Editing an antibody Fv against a PAS fold-4 domain

The target is a PAS fold-4 domain-containing protein from Geovibrionaceae.

Target sequence: MENKNTKTEEQVLEAFHMMWDEYPSPVMLLSRRHDIITVNKAANTMGIPKGIKCHELTPGVSHAKYCRAAEALKTKTATRAVCKLETTEQVIDSYWIPVHEGGGYLLHFGNDITEYADDSLFA

Starting binder, with VH and VL each numbered sequentially: VH: QVQLVQSGAEVKKPGASVKVSCKVSGYPLRKTAIHWVRQAPGKGLEWMGGFPFYLGLKIYAQKFQGRVTMTEDTSTDTAYMELSSLRSEDTAVYYCATPNPTIGNAWIIDPWGRGTLVTVSS VL: QSALTQPPSASGSPGQSVTISCTGTSSDDHLIESISWYQQHPGKAPKLMIYEVSKRASGVPDRFSGSKSGNTASLTVSGLQAEDEADYYCSSYDSDINELVFGTGTKVTVL

The two are predicted to dock like this:
């Protein structure tokens, strides 16, 4: 049974940029295969490229330990993880959000919460 | 004040490789990016590659894929660009540059190193 | 071929204004929205003058200004001085190919 309300890629891209281009932190639109399809203005200014896998942004880091993208796709509900990036010492509060009627696209962003984090987040 | 100090001029024969260094001071290399840009004599600026996102990911301009390798040593705050299979057309000044930390945009580069002349001649 | 095209030269007398264009390809209007401009004197490294179309870099005099219209960005140097004689390059990140692009360059001559 097909959902006739499933949005096309073009509709998802347009909505993404309409809603997120002015958000002051990096936001990415991912395919169900975790390709970075497009990014908002903040992500672009940070140098996050399109057309690669999301995990390639942090080579040498165990992506499986904290990535919740596959779970979000499977459950069709948002997932969240807080992680500490060993290379930069940043603490990132990350979300993966299935696009409503979006055919497997994910909204993904992380907010740097380093100055607010304490060790209890990682105990 | 970020400063970039590049290695000295080099003369190479066709088919050789060259490795140019760029030492960063005034800001930790692990928290910035390095772009590599070359300029043949009398010609325009040509981006070769570098970081757009921290030191772990490298992006190379398509023209140089397979011939260029960019590496870093964060213990010495030094970045390197190595270009192999040199040809006479690779004679150029090779610049390193970093994003301006005050502007906060990876693609707006300031300051630049003074450049390293690489001459490829038979 | 560069996706950003500039005239090869421009000239003006001291005190006049010179405007340099930087034109994207017809399909790449996004390049013009984030244009930077670099000045390069002979034998020297480039220096950032303008970023994000119209913002002046620190220490750049008010006589340097940037603008855009349609698929063309412009750098205007008013009150032209001898030291403004240099090569000028526009630049923008092309997110479609993940490359930083430089324009073809413009030599400005002060007459």
């Amino acid at each position: 049974m097909e959902n006739k309300n499933t949005k096309t890629e073009e509709q998802v891209l347009e909505a993404f940029h309409m809603m997120w281009d002015e958000y002051p932190s990096p936001v990415m639109l991912l395919s169900r295969r975790h390709d970075i399809i497009t990014v908002n203005k903040a992500a672009n200014t940070m140098g996050i490229p399109k057309g690669i896998k999301c995990h390639e942004l942090t080579p040498g880091v165990s992506h499986a330990k904290y990535c919740r993208a596959a779970e979000a796709l499977k459950t069709k509900t948002a997932t969240r993880a807080v992680c500490k990036l060993e290379t930069t010492e940043q603490v990132i509060d990350s979300y993966w959000i299935p696009v409503h009627e979006g055919g497997g696209y994910l909204l993904h962003f992380g907010n740097d919460i380093t100055e607010y984090a304490d060790d209890s987040l990682f105990a | 004040q970020v400063q970039l100090v590049q290695s000295g001029a080099e003369v190479k024969k066709p088919g050789a490789s060259v490795k140019v260094s760029c030492k960063v001071s005034g800001y930790p290399l692990r928290k910035t990016a390095i772009h590599w840009v070359r300029q043949a004599p009398g010609k325009g600026l040509e981006w070769m590659g570098g970081f757009p996102f921290y030191l772990g990911l490298k992006i190379y301009a398509q023209k140089f894929q397979g011939r260029v390798t960019m590496t870093e040593d964060t213990s010495t705050d030094t970045a390197y660009m190595e270009l192999s299979s040199l040809r006479s057309e690779d004679t150029a000044v090779y610049y390193c540059a970093t994003p301006n930390p005050t502007i906060g945009n990876a693609w707006i580069i300031d300051p630049w190193g003074r450049g390293t002349l690489v001459t490829v001649s038979s | 071929q560069s996706a950003l095209t500039q005239p090869p030269s421009a000239s003006g007398s001291p005190g006049q204004s010179v405007t340099i264009s930087c034109t994207g390809t017809s399909s790449d209007d996004h390049l013009i929205e984030s244009i930077s401009w670099y000045q390069q004197h002979p034998g020297k490294a480039p220096k950032l003058m303008i970023y994000e179309v119209s913002k002046r870099a620190s220490g750049v005099p008010d006589r340097f200004s940037g603008s855009k219209s349609g698929n063309t960005a412009s750098l205007t140097v008013s009150g032209l001085q001898a030291e403004d004689e240099a090569d000028y390059y526009c630049s923008s990140y092309d997110s479609d190919i993940n490359e930083l692009v430089f324009g073809t360059g413009t030599k400005v001559t002060v007459l």

Every structure and binding outcome here comes from computation, not from experiment.

1. In the starting design, our baseline, VH L57 rests on target P49, VH W107 covers target G47 and hydrogen-bonds to the backbone of target N44, and VL Y93 lies against N44. If we swap in VH L57M + VH W107F + VL Y93H, does the binder hold on any differently? Prediction: not really, so the baseline stays. The new residues keep the packing, but phenylalanine has no ring NH and the hydrogen bond goes. The pose shifts, and VL D96 loses its salt bridge to target K50. New contacts from VH Y54 to target P26 and I48, and VH L55 to target T58, may offset the losses.

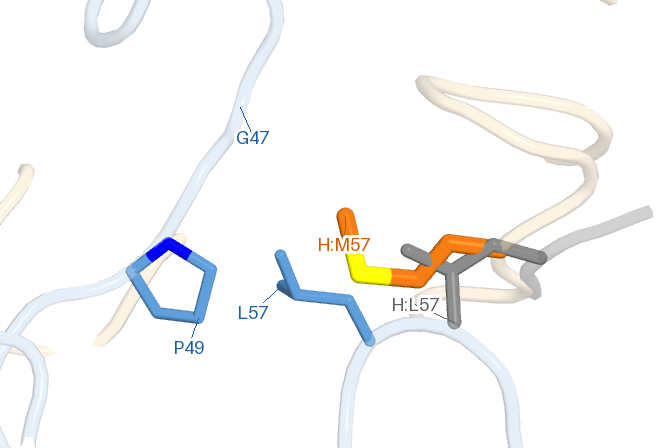
VH L57M near target G47, P49 and L57, with the old binder laid onto the new pose (old side chain gray, new orange, target blue). The close-ups each come from a single predicted structure, whose polar contacts are dashed; a bond that most other predictions lack is treated as absent in the text.

2. VH Y54 grazes target M46, T88 and Q90, VH G56 brushes target P59, and VL D96 pairs with target K50. Does VH Y54V + VH G56D + VL D96G lose or gain affinity? Prediction: neither, and the edits are dropped. Both new VH side chains settle against P59, while glycine gives up the salt bridge. Either the changes balance or that bridge contributes little.

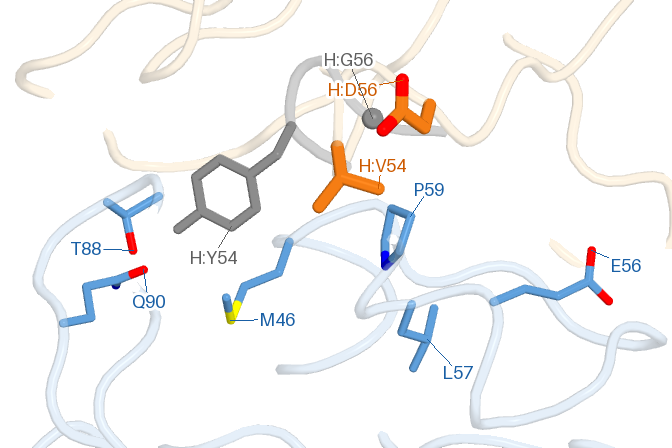
VH Y54V + VH G56D with target M46, E56, L57, P59, T88 and Q90.

3. VH G104 just reaches target T45, while VL N98 lies on target P49 and hydrogen-bonds to the backbone of target K50. Would ordering VH G104N + VL N98Y give us a better binder? Prediction: no, a far worse one. The variant cannot be placed reliably on the target. A bulky tyrosine may not fit where the short amide meets the backbone, though losing the flexible glycine could also matter.

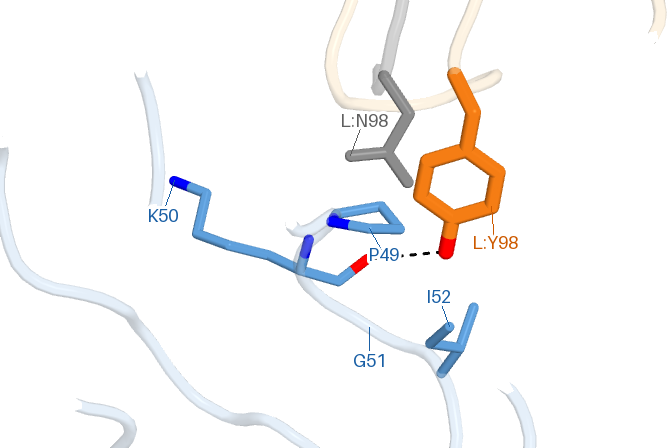
VL N98Y with target P49, K50, G51 and I52.

4. VH N105 leans on target T45, which VH G104 skims, and VL N98 holds target P49 and K50. Is VH G104H + VH N105S + VL N98A something we would regret ordering? Prediction: probably, as binding gets worse. The pose shifts, with serine hardly reaching T45 and alanine hardly reaching P49. The bond to the K50 backbone disappears too, and these losses seem to outweigh new packing by VH Y54 and L55.

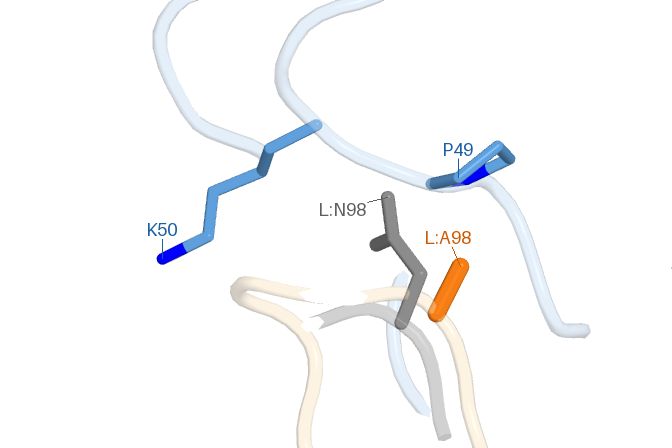
VL N98A beside target P49 and K50.

5. VH P52 sits against target G47, and VL S95 lightly touches target N44 and K50. What is the binding outcome of VH P52E + VL S95E? Prediction: a large reduction. No dependable pose emerges. Burying a glutamate against G47, which offers no opposite charge, is a plausible cost, but the edits cannot be separated.

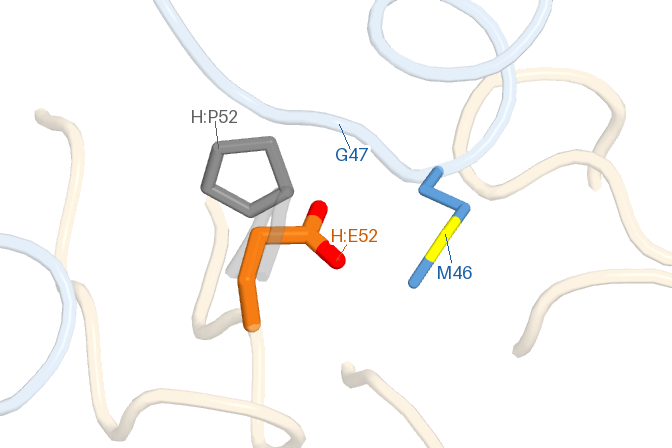
VH P52E near target M46 and G47, with the variant laid onto the earlier design's pose.

6. VH Y54 skims target M46, T88 and Q90, and VH I59 presses on target P49. Does VH Y54A + VH I59P change the binder's hold? Prediction: yes, it loses much of its hold. The binding geometry becomes uncertain. Proline restricts the backbone and removes its NH, so it may distort this end of CDR-H2, while alanine takes away an aromatic surface.

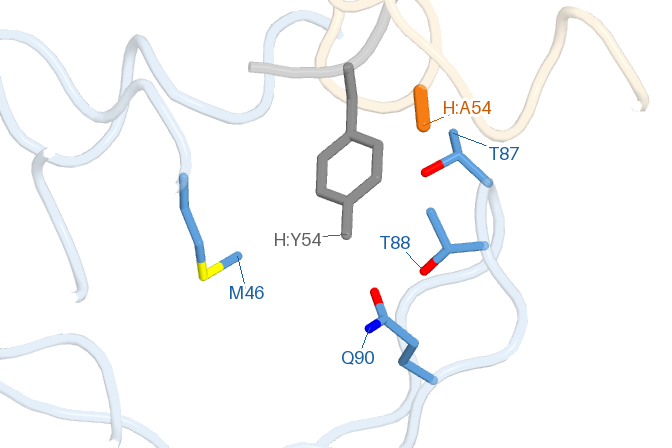
VH Y54A near target M46, T87, T88 and Q90, with the variant laid onto the earlier design's pose.

7. VH F51 has no consistent target contact, whereas VH N105 meets target T45. Does VH F51M + VH N105Q lose or gain affinity relative to the baseline? Prediction: it loses a great deal. There is no trustworthy pose to explain why. The phenylalanine may support CDR-H2 from within, or the longer glutamine may fit poorly beside T45.

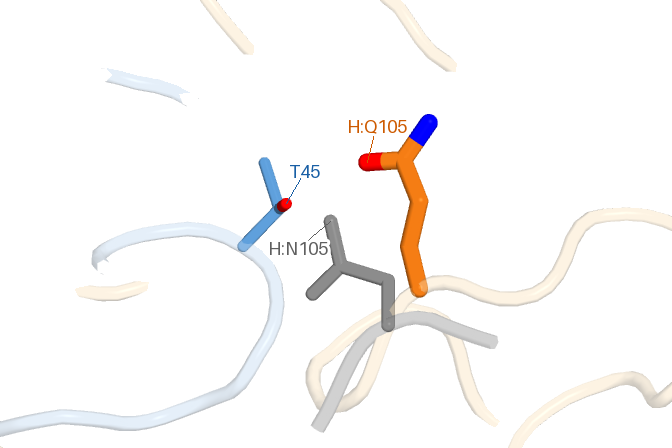
VH N105Q beside target T45.

8. VL Y93 covers target N44, and VL N98 engages target P49 and the K50 backbone. Would VL Y93S + VL N98R give us a better binder? Prediction: no, a worse one. In a shifted pose, serine loses touch with N44, and arginine keeps P49 but makes no backbone hydrogen bond. VH L55 gains target T58 and L85, apparently too little to make up for the CDR-L3 losses.

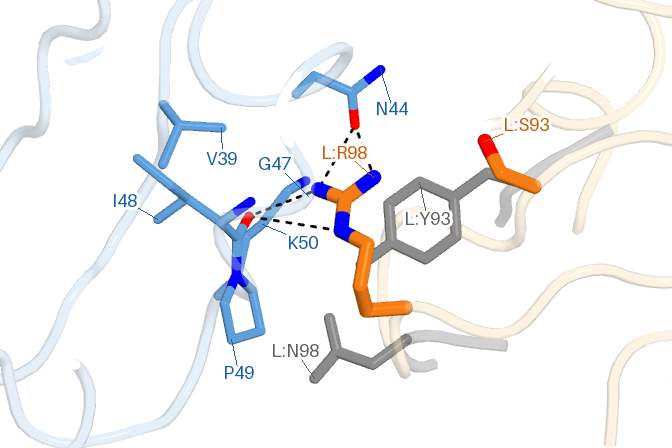
VL Y93S + VL N98R with target V39, N44, G47, I48, P49 and K50.

9. VH F51 makes no regular contact, VL S95 grazes target N44 and K50, and VL N98 holds target P49 and K50. Would we regret ordering VH F51V + VL S95Q + VL N98S? Prediction: probably, since binding weakens. Glutamine adds a hydrogen bond to N44, and VH W107 picks up target T45, but VL S98 only brushes P49 and loses the K50 backbone bond. That recurring loss is a likely contributor.

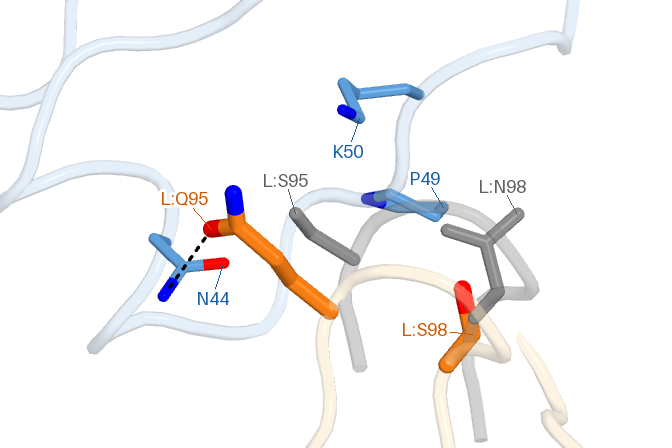
VL S95Q + VL N98S with target N44, P49 and K50.

10. VH I59 rests on target P49, and VH N105 on target T45. What is the binding outcome of VH I59T + VH N105D? Prediction: no meaningful shift, so the starting design remains the baseline. Threonine lets go of P49, suggesting that this contact is dispensable and that the earlier proline posed a different problem. Aspartate, nearly the same shape as asparagine, stays against T45.

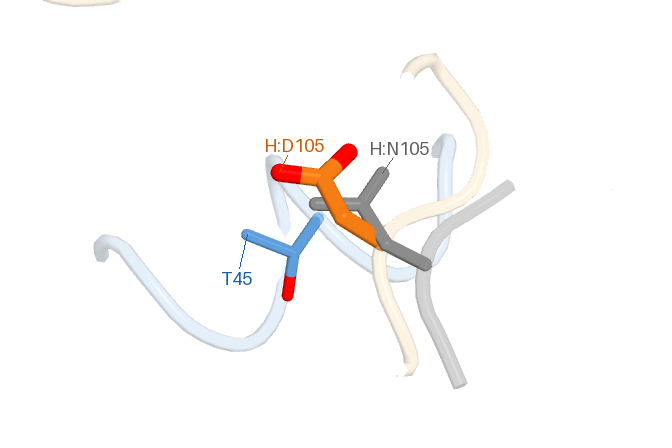
VH N105D beside target T45.

11. VH F53 nestles among target M46, I48 and L57, VH Y54 grazes target M46, T88 and Q90, and VH N105 meets target T45. With VH F53L + VH Y54R + VH N105Y, does the binder hold on any differently? Prediction: yes, far more weakly. Its placement is unreliable. Trading two aromatic rings for leucine and a charged arginine may suit this hydrophobic patch poorly, and tyrosine may crowd T45.

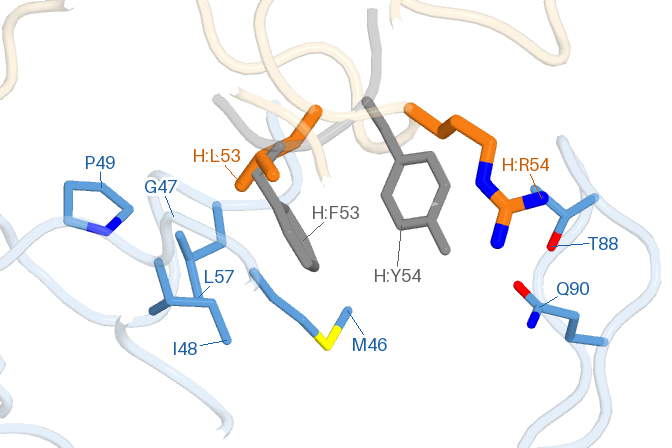
VH F53L + VH Y54R with target M46, G47, I48, P49, L57, T88 and Q90.

12. VH R30 has a glancing contact with target T87, as VL S95 does with target N44 and K50. Does VH R30H + VL S95K lose or gain affinity? Prediction: it loses heavily. No convincing pose is found. Repulsion between the new lysine and target K50 is a reasonable guess, although the VH edit may share the blame.

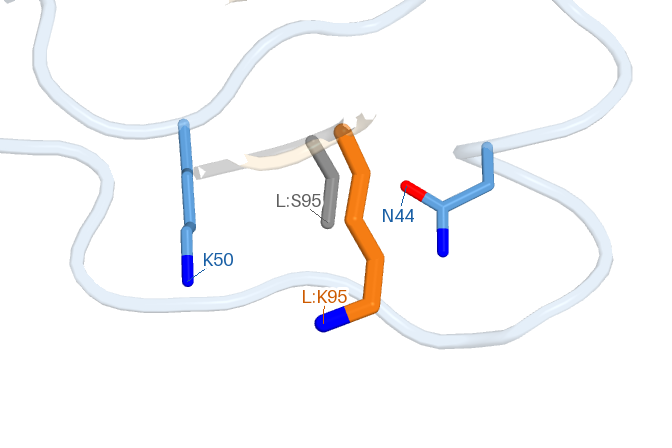
VL S95K beside target N44 and K50.

13. VH F51 lacks a stable contact, VH F53 sits on target M46, I48 and L57, and VL N98 engages target P49 and K50. Would ordering VH F51Y + VH F53Y + VL N98H give us a better binder? Prediction: no, a much worse one. The pose is too uncertain to read. Added hydroxyls may be costly in nonpolar surroundings, and histidine may not reproduce asparagine's hydrogen bond.

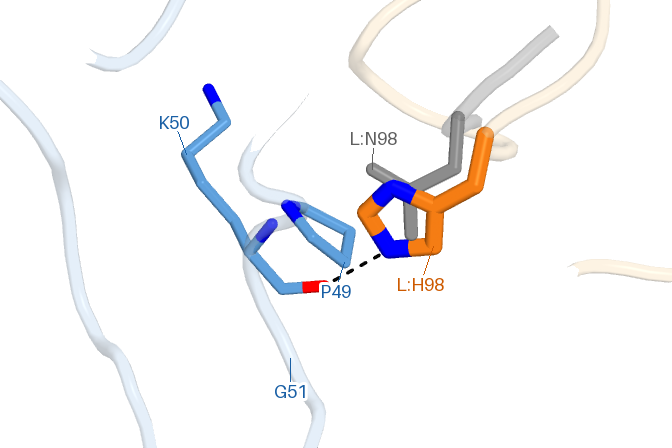
VL N98H with target P49, K50 and G51.

14. VH N100 has no lasting target contact, and VL S95 only brushes target N44 and K50. Is VH N100P + VL S95D something we would regret ordering? Prediction: no, it improves binding, and both edits enter the baseline. Aspartate hydrogen-bonds to N44, lies against K50 and forms a salt bridge with it. Charge pairing is a likely reason, though proline may also help by stiffening CDR-H3. The earlier glutamate had the same charge but is longer and came with VH P52E.

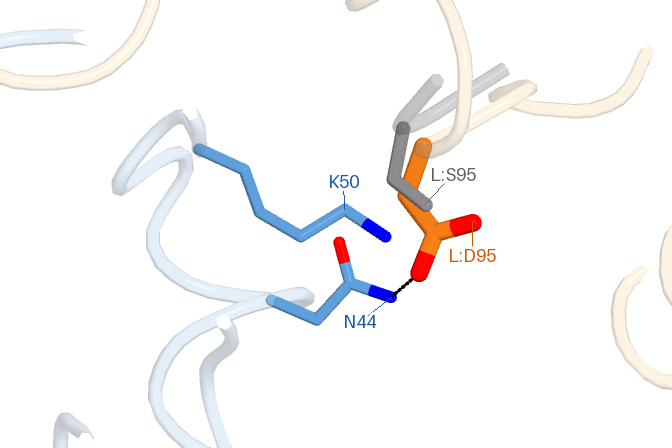
VL S95D beside target N44 and K50.

15. In the new baseline, VH L57 contacts target P49, I52 and L57, VH G104 skims target T45, and VL Y93 covers target N44. What is the binding outcome of VH L57M + VH G104T + VL Y93N? Prediction: a reduction, so the baseline stands. Methionine loses target I52, and threonine scarcely meets T45. VL N93 hydrogen-bonds to N44 while VL D95 stops doing so, suggesting that ring packing is given up for no net polar gain.

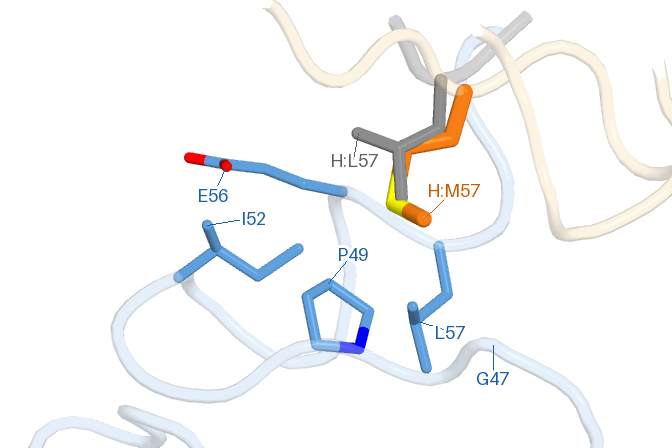
VH L57M with target G47, P49, I52, E56 and L57.

16. VH P52 now only grazes target M46 and G47, VH L57 lies on target P49, I52 and L57, and VH G104 brushes target T45. If we swap in VH P52I + VH L57V + VH G104K, does the hold change? Prediction: yes, it holds on better, and this variant becomes the baseline. Isoleucine fits against G47, and VH L55 gains M46. Valine keeps only P49, and lysine hardly touches T45. Closer nonpolar packing around M46 and G47 seems the likeliest cause, though no edit is tested alone.

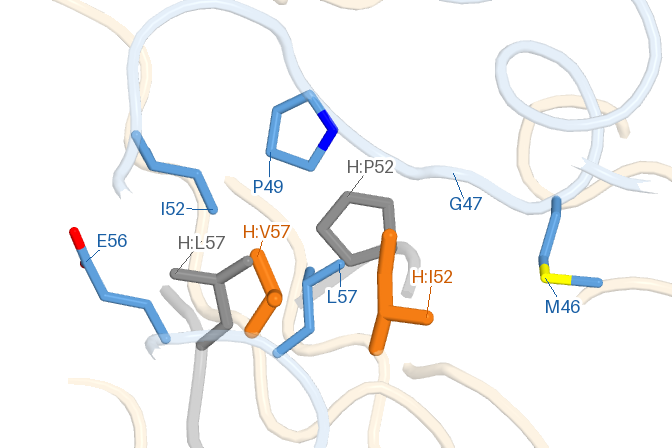
VH P52I + VH L57V with target M46, G47, P49, I52, E56 and L57.

The best design carries VH P52I + VH L57V + VH N100P + VH G104K + VL S95D. It is predicted to bind far better than the start, with a confidently modelled interface.

Final sequence: VH: QVQLVQSGAEVKKPGASVKVSCKVSGYPLRKTAIHWVRQAPGKGLEWMGGFIFYLGVKIYAQKFQGRVTMTEDTSTDTAYMELSSLRSEDTAVYYCATPPPTIKNAWIIDPWGRGTLVTVSS VL: QSALTQPPSASGSPGQSVTISCTGTSSDDHLIESISWYQQHPGKAPKLMIYEVSKRASGVPDRFSGSKSGNTASLTVSGLQAEDEADYYCSSYDDDINELVFGTGTKVTVL

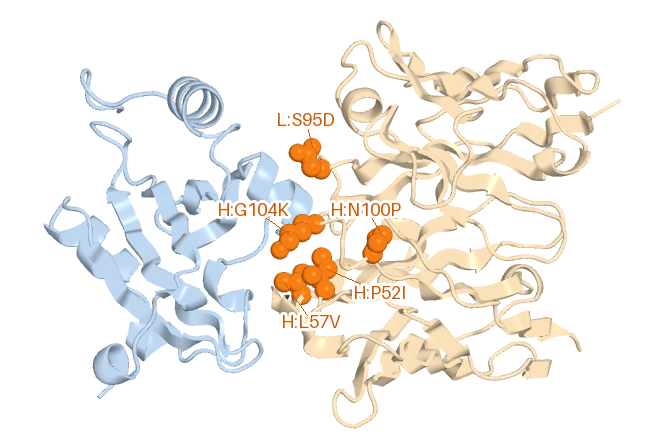
The whole final complex, with the target pale blue, the binder pale orange and side chains that differ from the start as orange spheres.

The predictions favor a binder that follows target N44 through K50, with nonpolar side chains over the middle. VH I52 and W107 cover target G47, VH Y54 and L55 meet target M46, and VH V57 and I59 rest on target P49, although VH 57 and 59 tolerate some change. Hydrogen bonds to the target backbone secure this arrangement: VH W107 to N44, VH A106 to T45, VH Y54 to M46, VL N98 to K50 and, farther along, VH L55 to T58.

At the polar ends, the predictions favor a ring at VL 93 against target N44, a short acid at VL 95 joining VL D96 at target K50, and asparagine or aspartate at VH 105 beside target T45. They also favor keeping VL N98, since every variant replacing it fares worse. They disfavor variants with lysine at VL 95, glutamate at VH 52, proline at VH 59 or larger residues at VH 105, and those replacing VH F51 or F53, even though neither ring is among the final design's main contacts. Because every variant combines edits, each single-position preference remains an inference.